# Mutating a minibinder against a Bacillales Tubby C-terminal domain protein

The starting design was a three-helix minibinder of 65 residues, set against a greasy patch on a Tubby C-terminal domain-containing protein from Bacillales.

Starting design: SISFEEFRAEFFDVAVEYYKFVLDYLIKKGVDVSSVDTNNPHEVVEKMLNKFPDKARGYYREFFG

Target: MKNMINIRNERYDLKSYTYQAPVVKSSTAQIPIVDSENFKIGYVERYYKTVFHRIFDMWVGENKFFTNFRAFNSAGEKVVEAVKKNYTTKRSEYQFSVLHSPNKYLTLIAIQVGIDIINPVYKVSGSNITLAFKKEKLEWVKFYENNQEVGRWKISLKEKFRAHLVIEEAVTIQDPLFYAIAGQMLYFVGD

Backbone model:
């Protein structure tokens, strides 16, 4: 019963992406991410600064202490990086670096706000950009601009941890790999 | 490839870095750490490595052996 109503009456134009997230959160495997037509747009991965950091995290840190993420486009260029900035405070903090144009990176700081550790909220700001990430218990990570939801990310346990990302075409940060990395970060933090 | 002693030294540096962050956090929270003779990061990490020598050797073999 879709009459003369076009895509705009269905809320907004959306872009969809999927990837097979690792079952083990500590995995450092490169994971390809595809668009709605199954074309690979890049890779996401967790990484360690050095192998000694990895061994320490395995031995003492329960694979949770040194949590960094990065993503590469199809040409192999690193386009997004999320680096954990504190290890000793109650509030999680990540620095995001996002390739905006050739040799031009945006820097954003994601700081956990409030006291809810199960469903954390992050205020994300920098480079004249303001966003929010909200973790919802194993269902959706939601992305907000100006208090409006502009995207969501979830892990499907039924599909053996297949991740689904949906973002509006009009989002400020256009690279879908940014939202994939943010989803992975919040999935790891939220346990 | 690196020797076990080189591995131990590199791992030691990472572990000391972590312990220093923990101490800084405790001090910020007002916890008195001055009464603990083992609050020296180097000593704490040395004890850990000496207490679990087979585990240290196991990681060395897995990643560098």
């Amino acid at each position: 019963m879709k009459n003369m109503i076009n895509i705009r009456n269905e809320r907004y134009d959306l872009k969809s992406y999927t990837y097979q997230a690792p079952v083990v959160k500590s995995s450092t495997a490169q994971i390809p991410i595809v668009d709605s037509e199954n074309f690979k747009i890049g890779y996401v991965e967790r990484y360690y600064k050095t192998v000694f950091h990895r061994i320490f995290d395995m031995w003492v840190g329960e694979n949770k202490f040194f949590t960094n993420f990065r993503a590469f486009n199809s040409a192999g260029e690193k386009v997004v990086e999320a680096v954990k900035k504190n290890y000793t405070t109650k509030r999680s903090e990540y620095q995001f670096s996002v390739l905006h144009s050739p040799n031009k990176y945006l820097t954003l700081i994601a700081i956990q706000v409030g006291i809810d550790i199960i469903n954390p909220v992050y205020k994300v700001s920098g480079s004249n950009i303001t966003l929010a990430f909200k973790k919802e218990k194993l269902e959706w990570v939601k992305f907000y601009e100006n208090n409006q939801e502009v995207g969501r990310w979830k892990i499907s346990l039924k599909e053996k941890f297949r991740a689904h990302l949906v973002i509006e075409e009009a989002v400020t940060i256009q690279d879908p790999l940014f939202y994939a990395i943010a989803g992975q970060m919040l999935y790891f933090v939220g346990d | 490839s690196i020797s076990f002693e080189e591995f131990r030294a590199e791992f030691f540096d990472v572990a000391v870095e972590y312990y220093k962050f923990v101490l800084d956090y405790l001090i910020k929270k007002g916890v008195d750490v001055s009464s603990v003779d083992t609050n020296n990061p180097h000593e704490v990490v040395e004890k850990m490595l000496n207490k679990f020598p087979d585990k240290a050797r196991g990681y060395y073999r897995e990643f560098f052996g």

The structures here are computer models, and every effect on binding was predicted from their interfaces, not measured.

The binder's first helix laid F7, E10, F11, V14, A15 and Y18 along a helical stretch of the target bearing F52, H53, I55, F56 and W59. It also reached the target's loop residues F65 and F66 and, through F21 and Y25, the segment from Y87 to T89. The binder's L49, F52, K55, A56 and Y59 gathered around target W59, while its F63 and F64 lay by target V51. Both chains have an F52, and all mutations were in the binder.

## 1. F64->L

F64, near the end of the third helix, rested against the target's V51 and F52. The predicted effect of F64->L on binding was downward, relative to the starting design. The mutant could not be placed reliably on the target. Leucine is hydrophobic but smaller, and may have covered this patch less well than a ring.

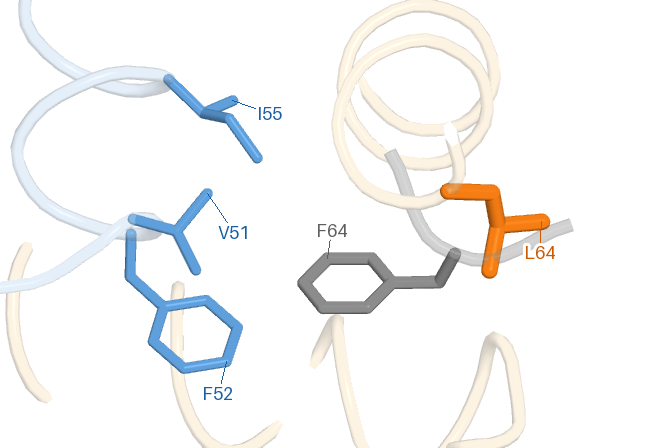
F64->L laid onto the earlier pose near target V51, F52 and I55, with the old side chain gray, the new one orange and target residues blue. Only one of the repeated predictions is pictured each time, with dashes for its possible hydrogen bonds; only those that persist from model to model count as bonds in the text.

## 2. K55->Y

K55, in the third helix, lay against the target's W59. With K55->Y in place, the binder was predicted to underperform the best design so far. Its position on the target was uncertain. Lysine can lay a flexible chain along a tryptophan while keeping its charge in water, which a rigid ring may have been unable to imitate.

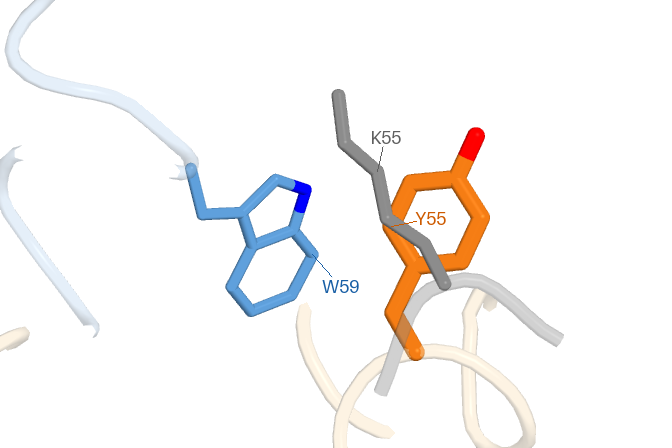
K55->Y beside target W59.

## 3. K55->L

The same lysine next to target W59 became leucine. Predicted binding for K55->L was weaker than for the best design so far, again without a dependable bound model. As neither replacement helped, lysine's reach or charge probably mattered more than added hydrophobicity.

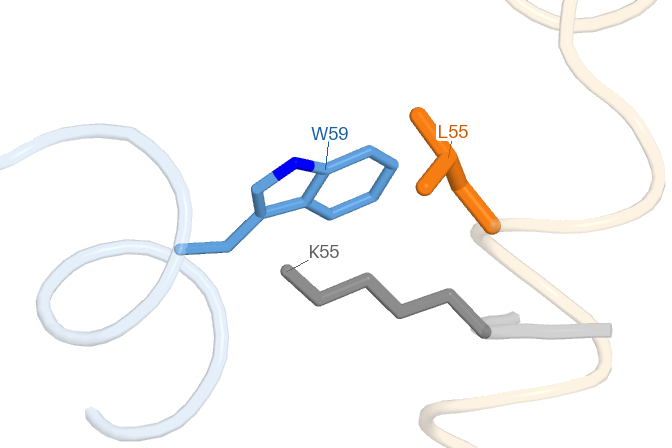
K55->L beside target W59.

## 4. E10->F

E10, in the first helix, touched the target's F52. E10->F was predicted to hurt binding badly, and no trustworthy pose emerged. Although two phenylalanines can pair favorably, this spot may have lacked room for another ring.

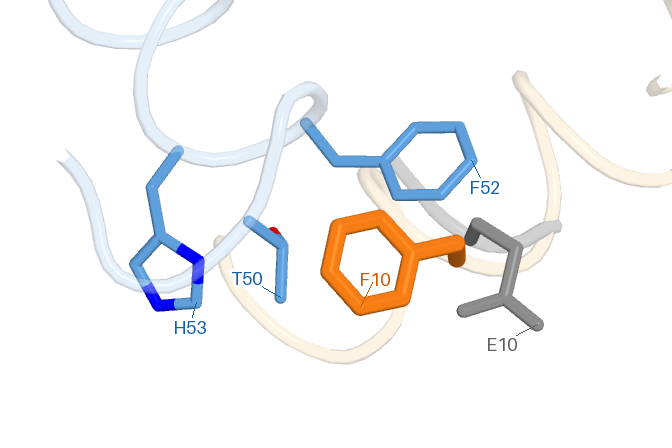
E10->F laid onto the earlier pose, with target T50, F52 and H53.

## 5. F11->M

F11, in the first helix, sat against the target's I55, F56 and W59. For F11->M, the computed change in binding was upward, and this mutant became the best design so far.

Methionine kept those partners and also reached target F52. Elsewhere, binder Y18 picked up target V60, and binder Y25 left target T89. A flexible hydrophobic chain probably fitted among these bulky groups more easily than a ring.

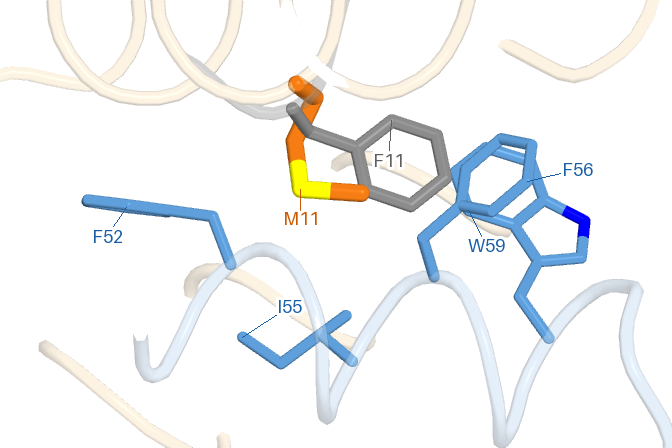
F11->M among target F52, I55, F56 and W59.

## 6. Y59->M

In the design now carrying M11, the third helix's Y59 touched the target's I55 and W59. With Y59->M, the binder fell short of the best design so far in predicted binding.

Methionine retained only W59, and the binder moved. Its F52 and A56 came away from target W59, and its F63 from target V51. The broad tyrosine ring may have braced this side of the interface.

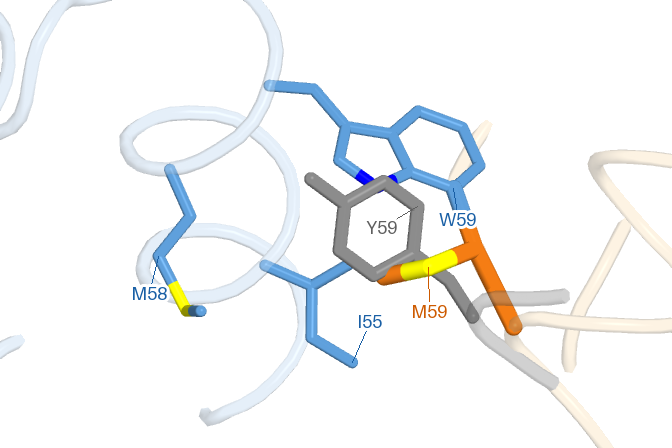
Y59->M with target I55, M58 and W59.

## 7. Y59->N

The tyrosine that spanned target I55 and W59 was next changed to asparagine. Modelled binding for Y59->N was far weaker than for the best design so far, and the placement was unreliable. Short and polar, asparagine presumably gave up even the hydrophobic cover that methionine had offered.

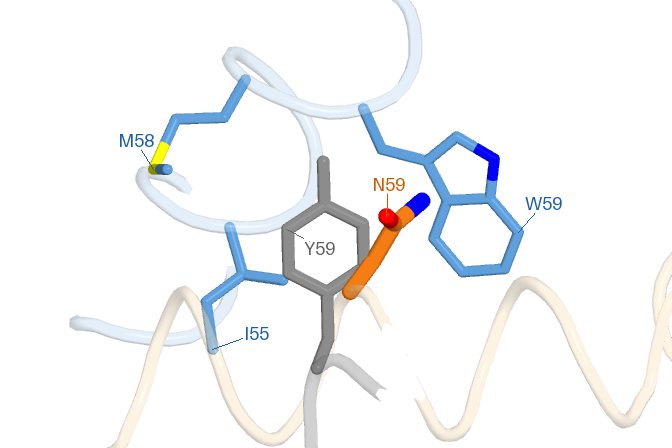
Y59->N laid onto the earlier pose, with target I55, M58 and W59.

## 8. F52->K

The binder's own F52, in the loop before the third helix, leaned on the target's W59. F52->K did considerable harm to predicted binding, and the complex could not be modelled with confidence. Trading the ring for a charged chain may have disturbed the surroundings of W59 or the binder's own fold.

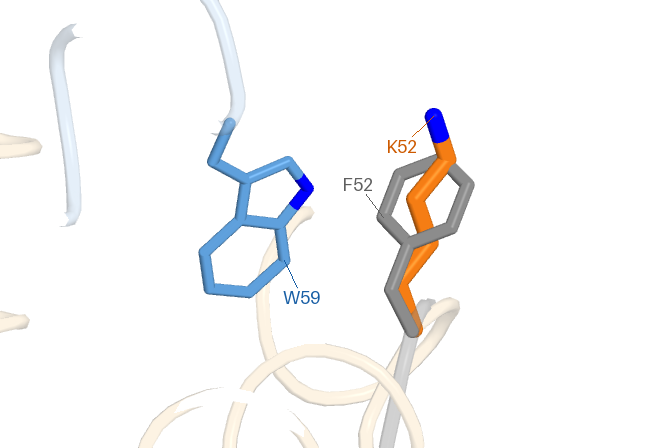
Binder F52->K laid onto the earlier pose beside target W59.

## 9. F64->L

This mutation was now made alongside M11, where F64 still rested on the target's V51 and F52. Predicted binding moved sharply downward from the best design so far.

Leucine made no lasting contact with the target, and the binder settled differently. Its E17 gained a salt bridge to target K49 and a contact with F66, and its D24 met target T88. However, binder M11, Y25 and F52 lost target I55, T88 and W59, respectively. Both leucine mutants suggested that the ring helped seat the third helix.

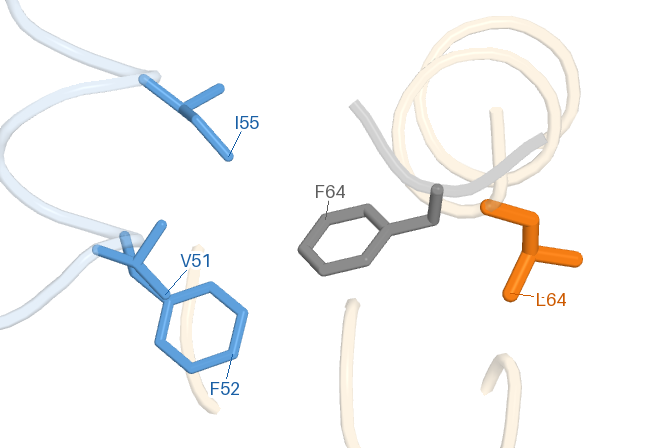
F64->L with target V51, F52 and I55.

## 10. E10->A

E10 still lay against the target's F52. With E10->A, the binder was predicted to outperform the best design so far by a wide margin, and the mutation was carried forward with M11.

Alanine kept the F52 contact, while the rest of the first helix rearranged its contacts. Y18 gained target F66 and Y87 in place of V60, and V22 reached target F56. V14 left target F66, and E17 lost a hydrogen bond to target H53. Given the phenylalanine result, small size was the likely advantage. Alanine also favors helices and puts no charge beside the target's ring.

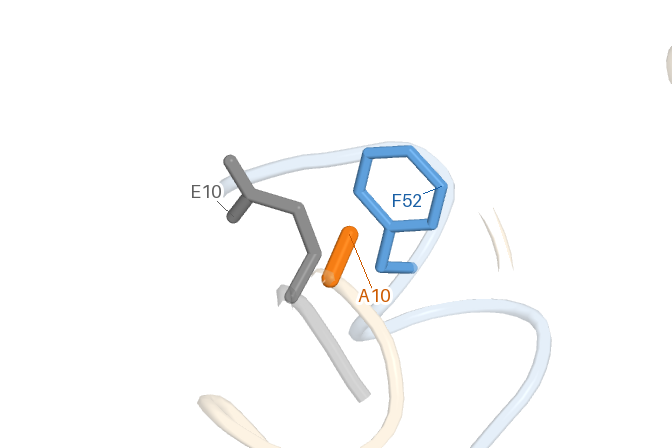
E10->A against target F52.

## 11. V14->I

V14, in the first helix, nestled against the target's F52, H53 and F56. Predicted binding for V14->I was on par with the best design so far, so valine stayed. Isoleucine touched the same residues, and its extra carbon apparently fitted without adding anything useful.

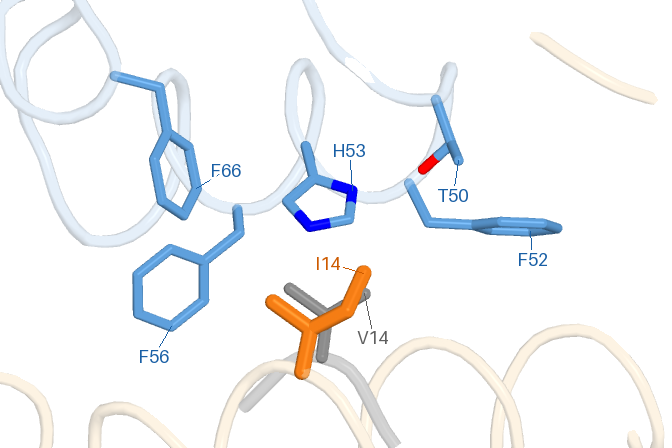
V14->I with target T50, F52, H53, F56 and F66.

## 12. F21->D

F21, farther along the first helix, touched the target's loop residues F65 and Y87. F21->D reduced predicted binding. Aspartate kept F65 but not Y87, and the neighboring binder Y18 lost target F65. A short, charged side chain was probably a poor partner for this aromatic cluster.

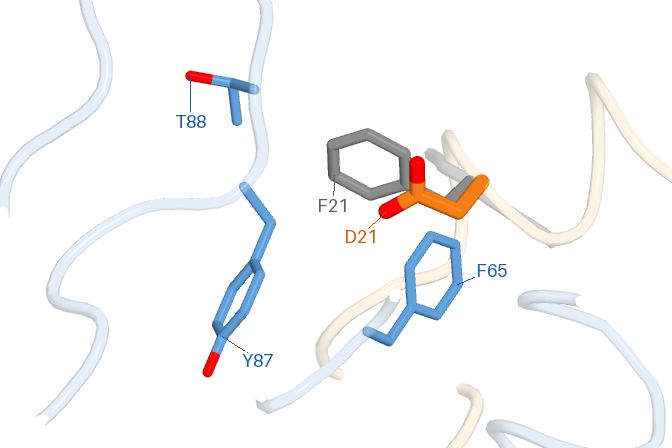
F21->D with target F65, Y87 and T88.

## 13. K28->R

K28, late in the first helix, formed a salt bridge with the target's E62. Computed binding showed no clear change with K28->R, and lysine was retained. Arginine instead made a hydrogen bond to the backbone of target V60. Either the two interactions were comparable or neither contributed much.

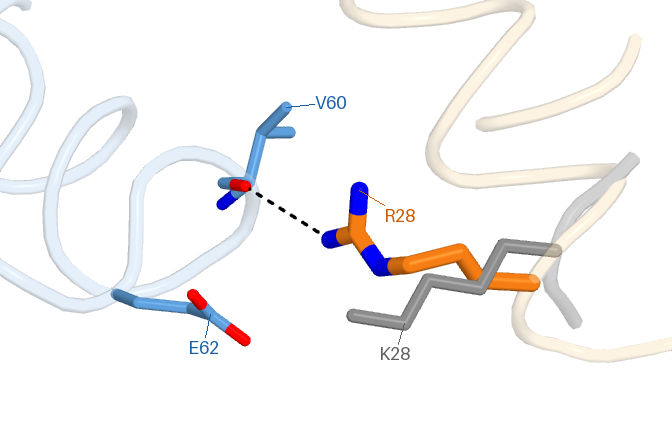
K28->R with target V60 and E62.

## 14. M11->Q

M11 now sat against the target's F52, I55 and F56. With M11->Q, the binder was expected to bind far less well than the best design so far, and it found no convincing pose. Glutamine resembles methionine in length and flexibility, so the likely problem was a polar amide in a greasy site.

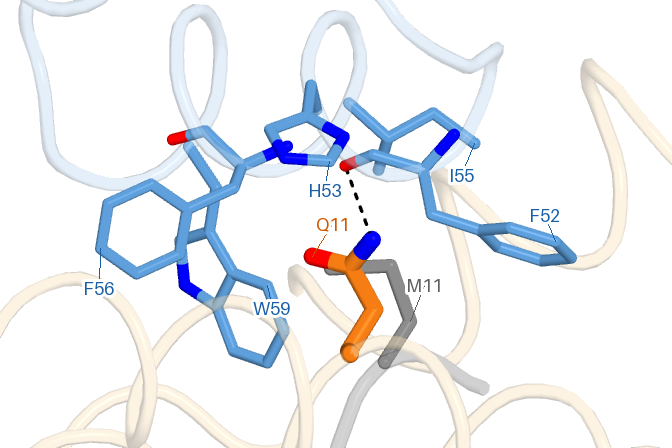
M11->Q among target F52, H53, I55, F56 and W59.

## 15. Y25->F

Y25, in the first helix, now lay against the target's W59 and V60 and was hydrogen-bonded to W59. Predicted binding for Y25->F was much weaker than for the best design so far.

Phenylalanine only grazed target T88. Binder Y18, V22 and M48 lost target F66, F56 and W59, respectively. In exchange, binder M11 met target W59, V14 met F66, and E17 regained its hydrogen bond to H53. Since only a hydroxyl was removed, its bond to W59 probably helped hold the helix in the arrangement seen after E10->A.

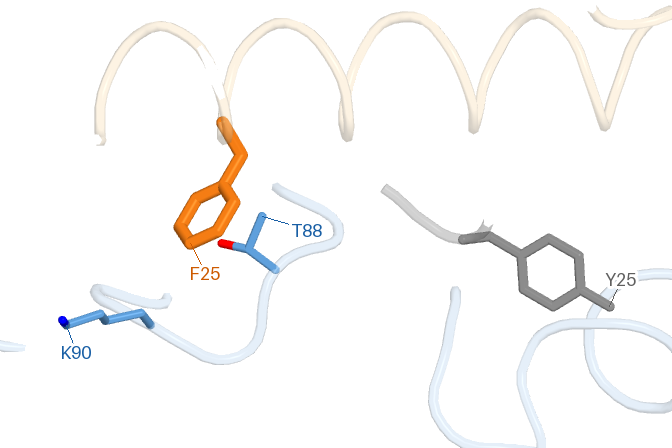
Y25->F with the old binder laid onto the new pose, showing target T88 and K90.

## 16. F7->Y

F7, early in the first helix, pressed against the target's F52 and I55. F7->Y was predicted to hurt binding severely.

Tyrosine kept F52 but lost I55. Binder Y18 left target F66 and Y87, and V22 left F56, while V14 returned to target F66 and E17 to H53. This largely reversed the contact changes that came with A10. The added hydroxyl may have been too bulky or polar here, displacing the helix.

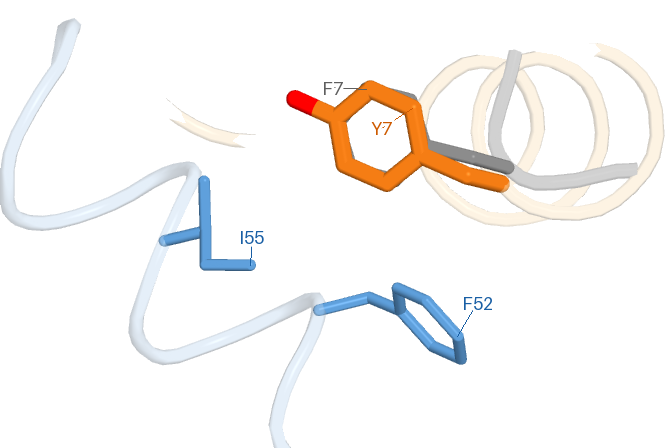
F7->Y with target F52 and I55.

## 17. K28->H

K28, the salt-bridge partner of target E62, became histidine. K28->H left predicted binding about where it was, and was not adopted. Histidine had no persistent contact with the target, which suggested that the salt bridge contributed little.

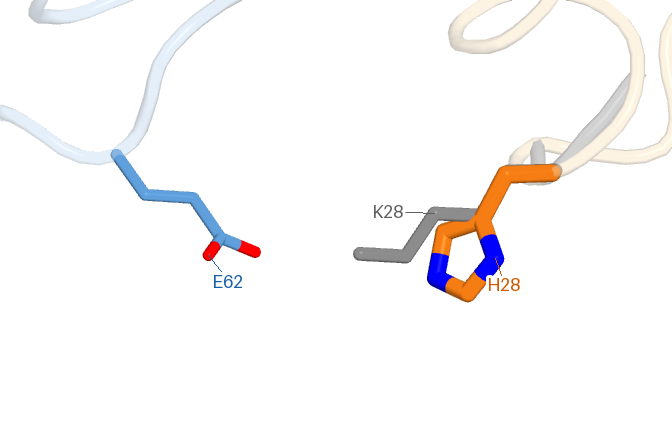
K28->H near target E62.

## 18. F21->Y

F21, against the target's F65 and Y87, received a hydroxyl. With F21->Y, the binder roughly matched the best design so far in predicted binding, and phenylalanine stayed. Tyrosine kept both partners and added a hydrogen bond to the backbone of Y87. The ring seemed to be what counted, with the new bond perhaps only replacing one to water.

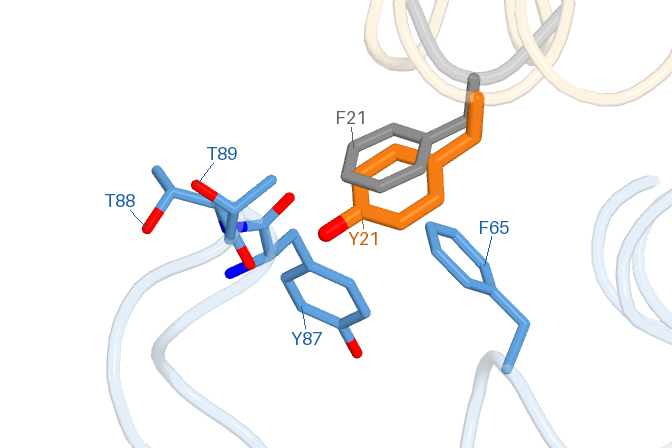
F21->Y with target F65, Y87, T88 and T89.

## The resulting design

The best design overall carried F11->M and E10->A. Its interface was modelled with confidence, and its predicted binding was far better than the starting design's.

Final design: SISFEEFRAAMFDVAVEYYKFVLDYLIKKGVDVSSVDTNNPHEVVEKMLNKFPDKARGYYREFFG

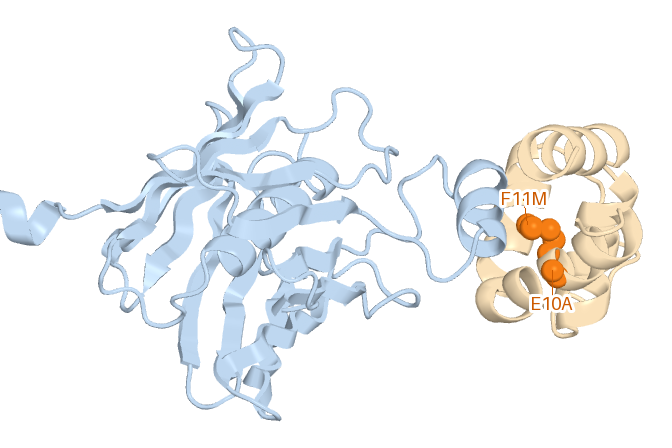
The whole final complex, with the target pale blue, the binder pale orange and the side chains that differ from the start as orange spheres.

## What the target wants from a binder

The predictions favor close hydrophobic cover of the target's F52, I55, F56 and W59, extended to V51 on one side and the aromatic loop residues F65, F66 and Y87 on the other. On the binder's first helix, that means phenylalanine at 7, a small residue at 10, a flexible nonpolar methionine at 11, valine or isoleucine at 14, and phenylalanine or tyrosine at 21. Tyrosine is favored at 25, where it can hydrogen-bond to target W59. Binder Y18 also contacted the aromatic cluster, but was never mutated.

Beyond the first helix, the models favor keeping the binder's K55, Y59 and F64. Its F52 is also worth keeping, though it no longer touched the target in the final model. Position 28 appears tolerant, with little predicted reward for pairing with target E62.

The predictions argue against bulk at binder position 10, polar or charged replacements at 11, 21, 52 and 59, hydrophobic replacements at 55, and giving up the rings at 59 and 64. Even a hydroxyl needs judging by its site: adding one at 7 or removing one at 25 sharply weakened predicted binding, while adding one at 21 made little difference.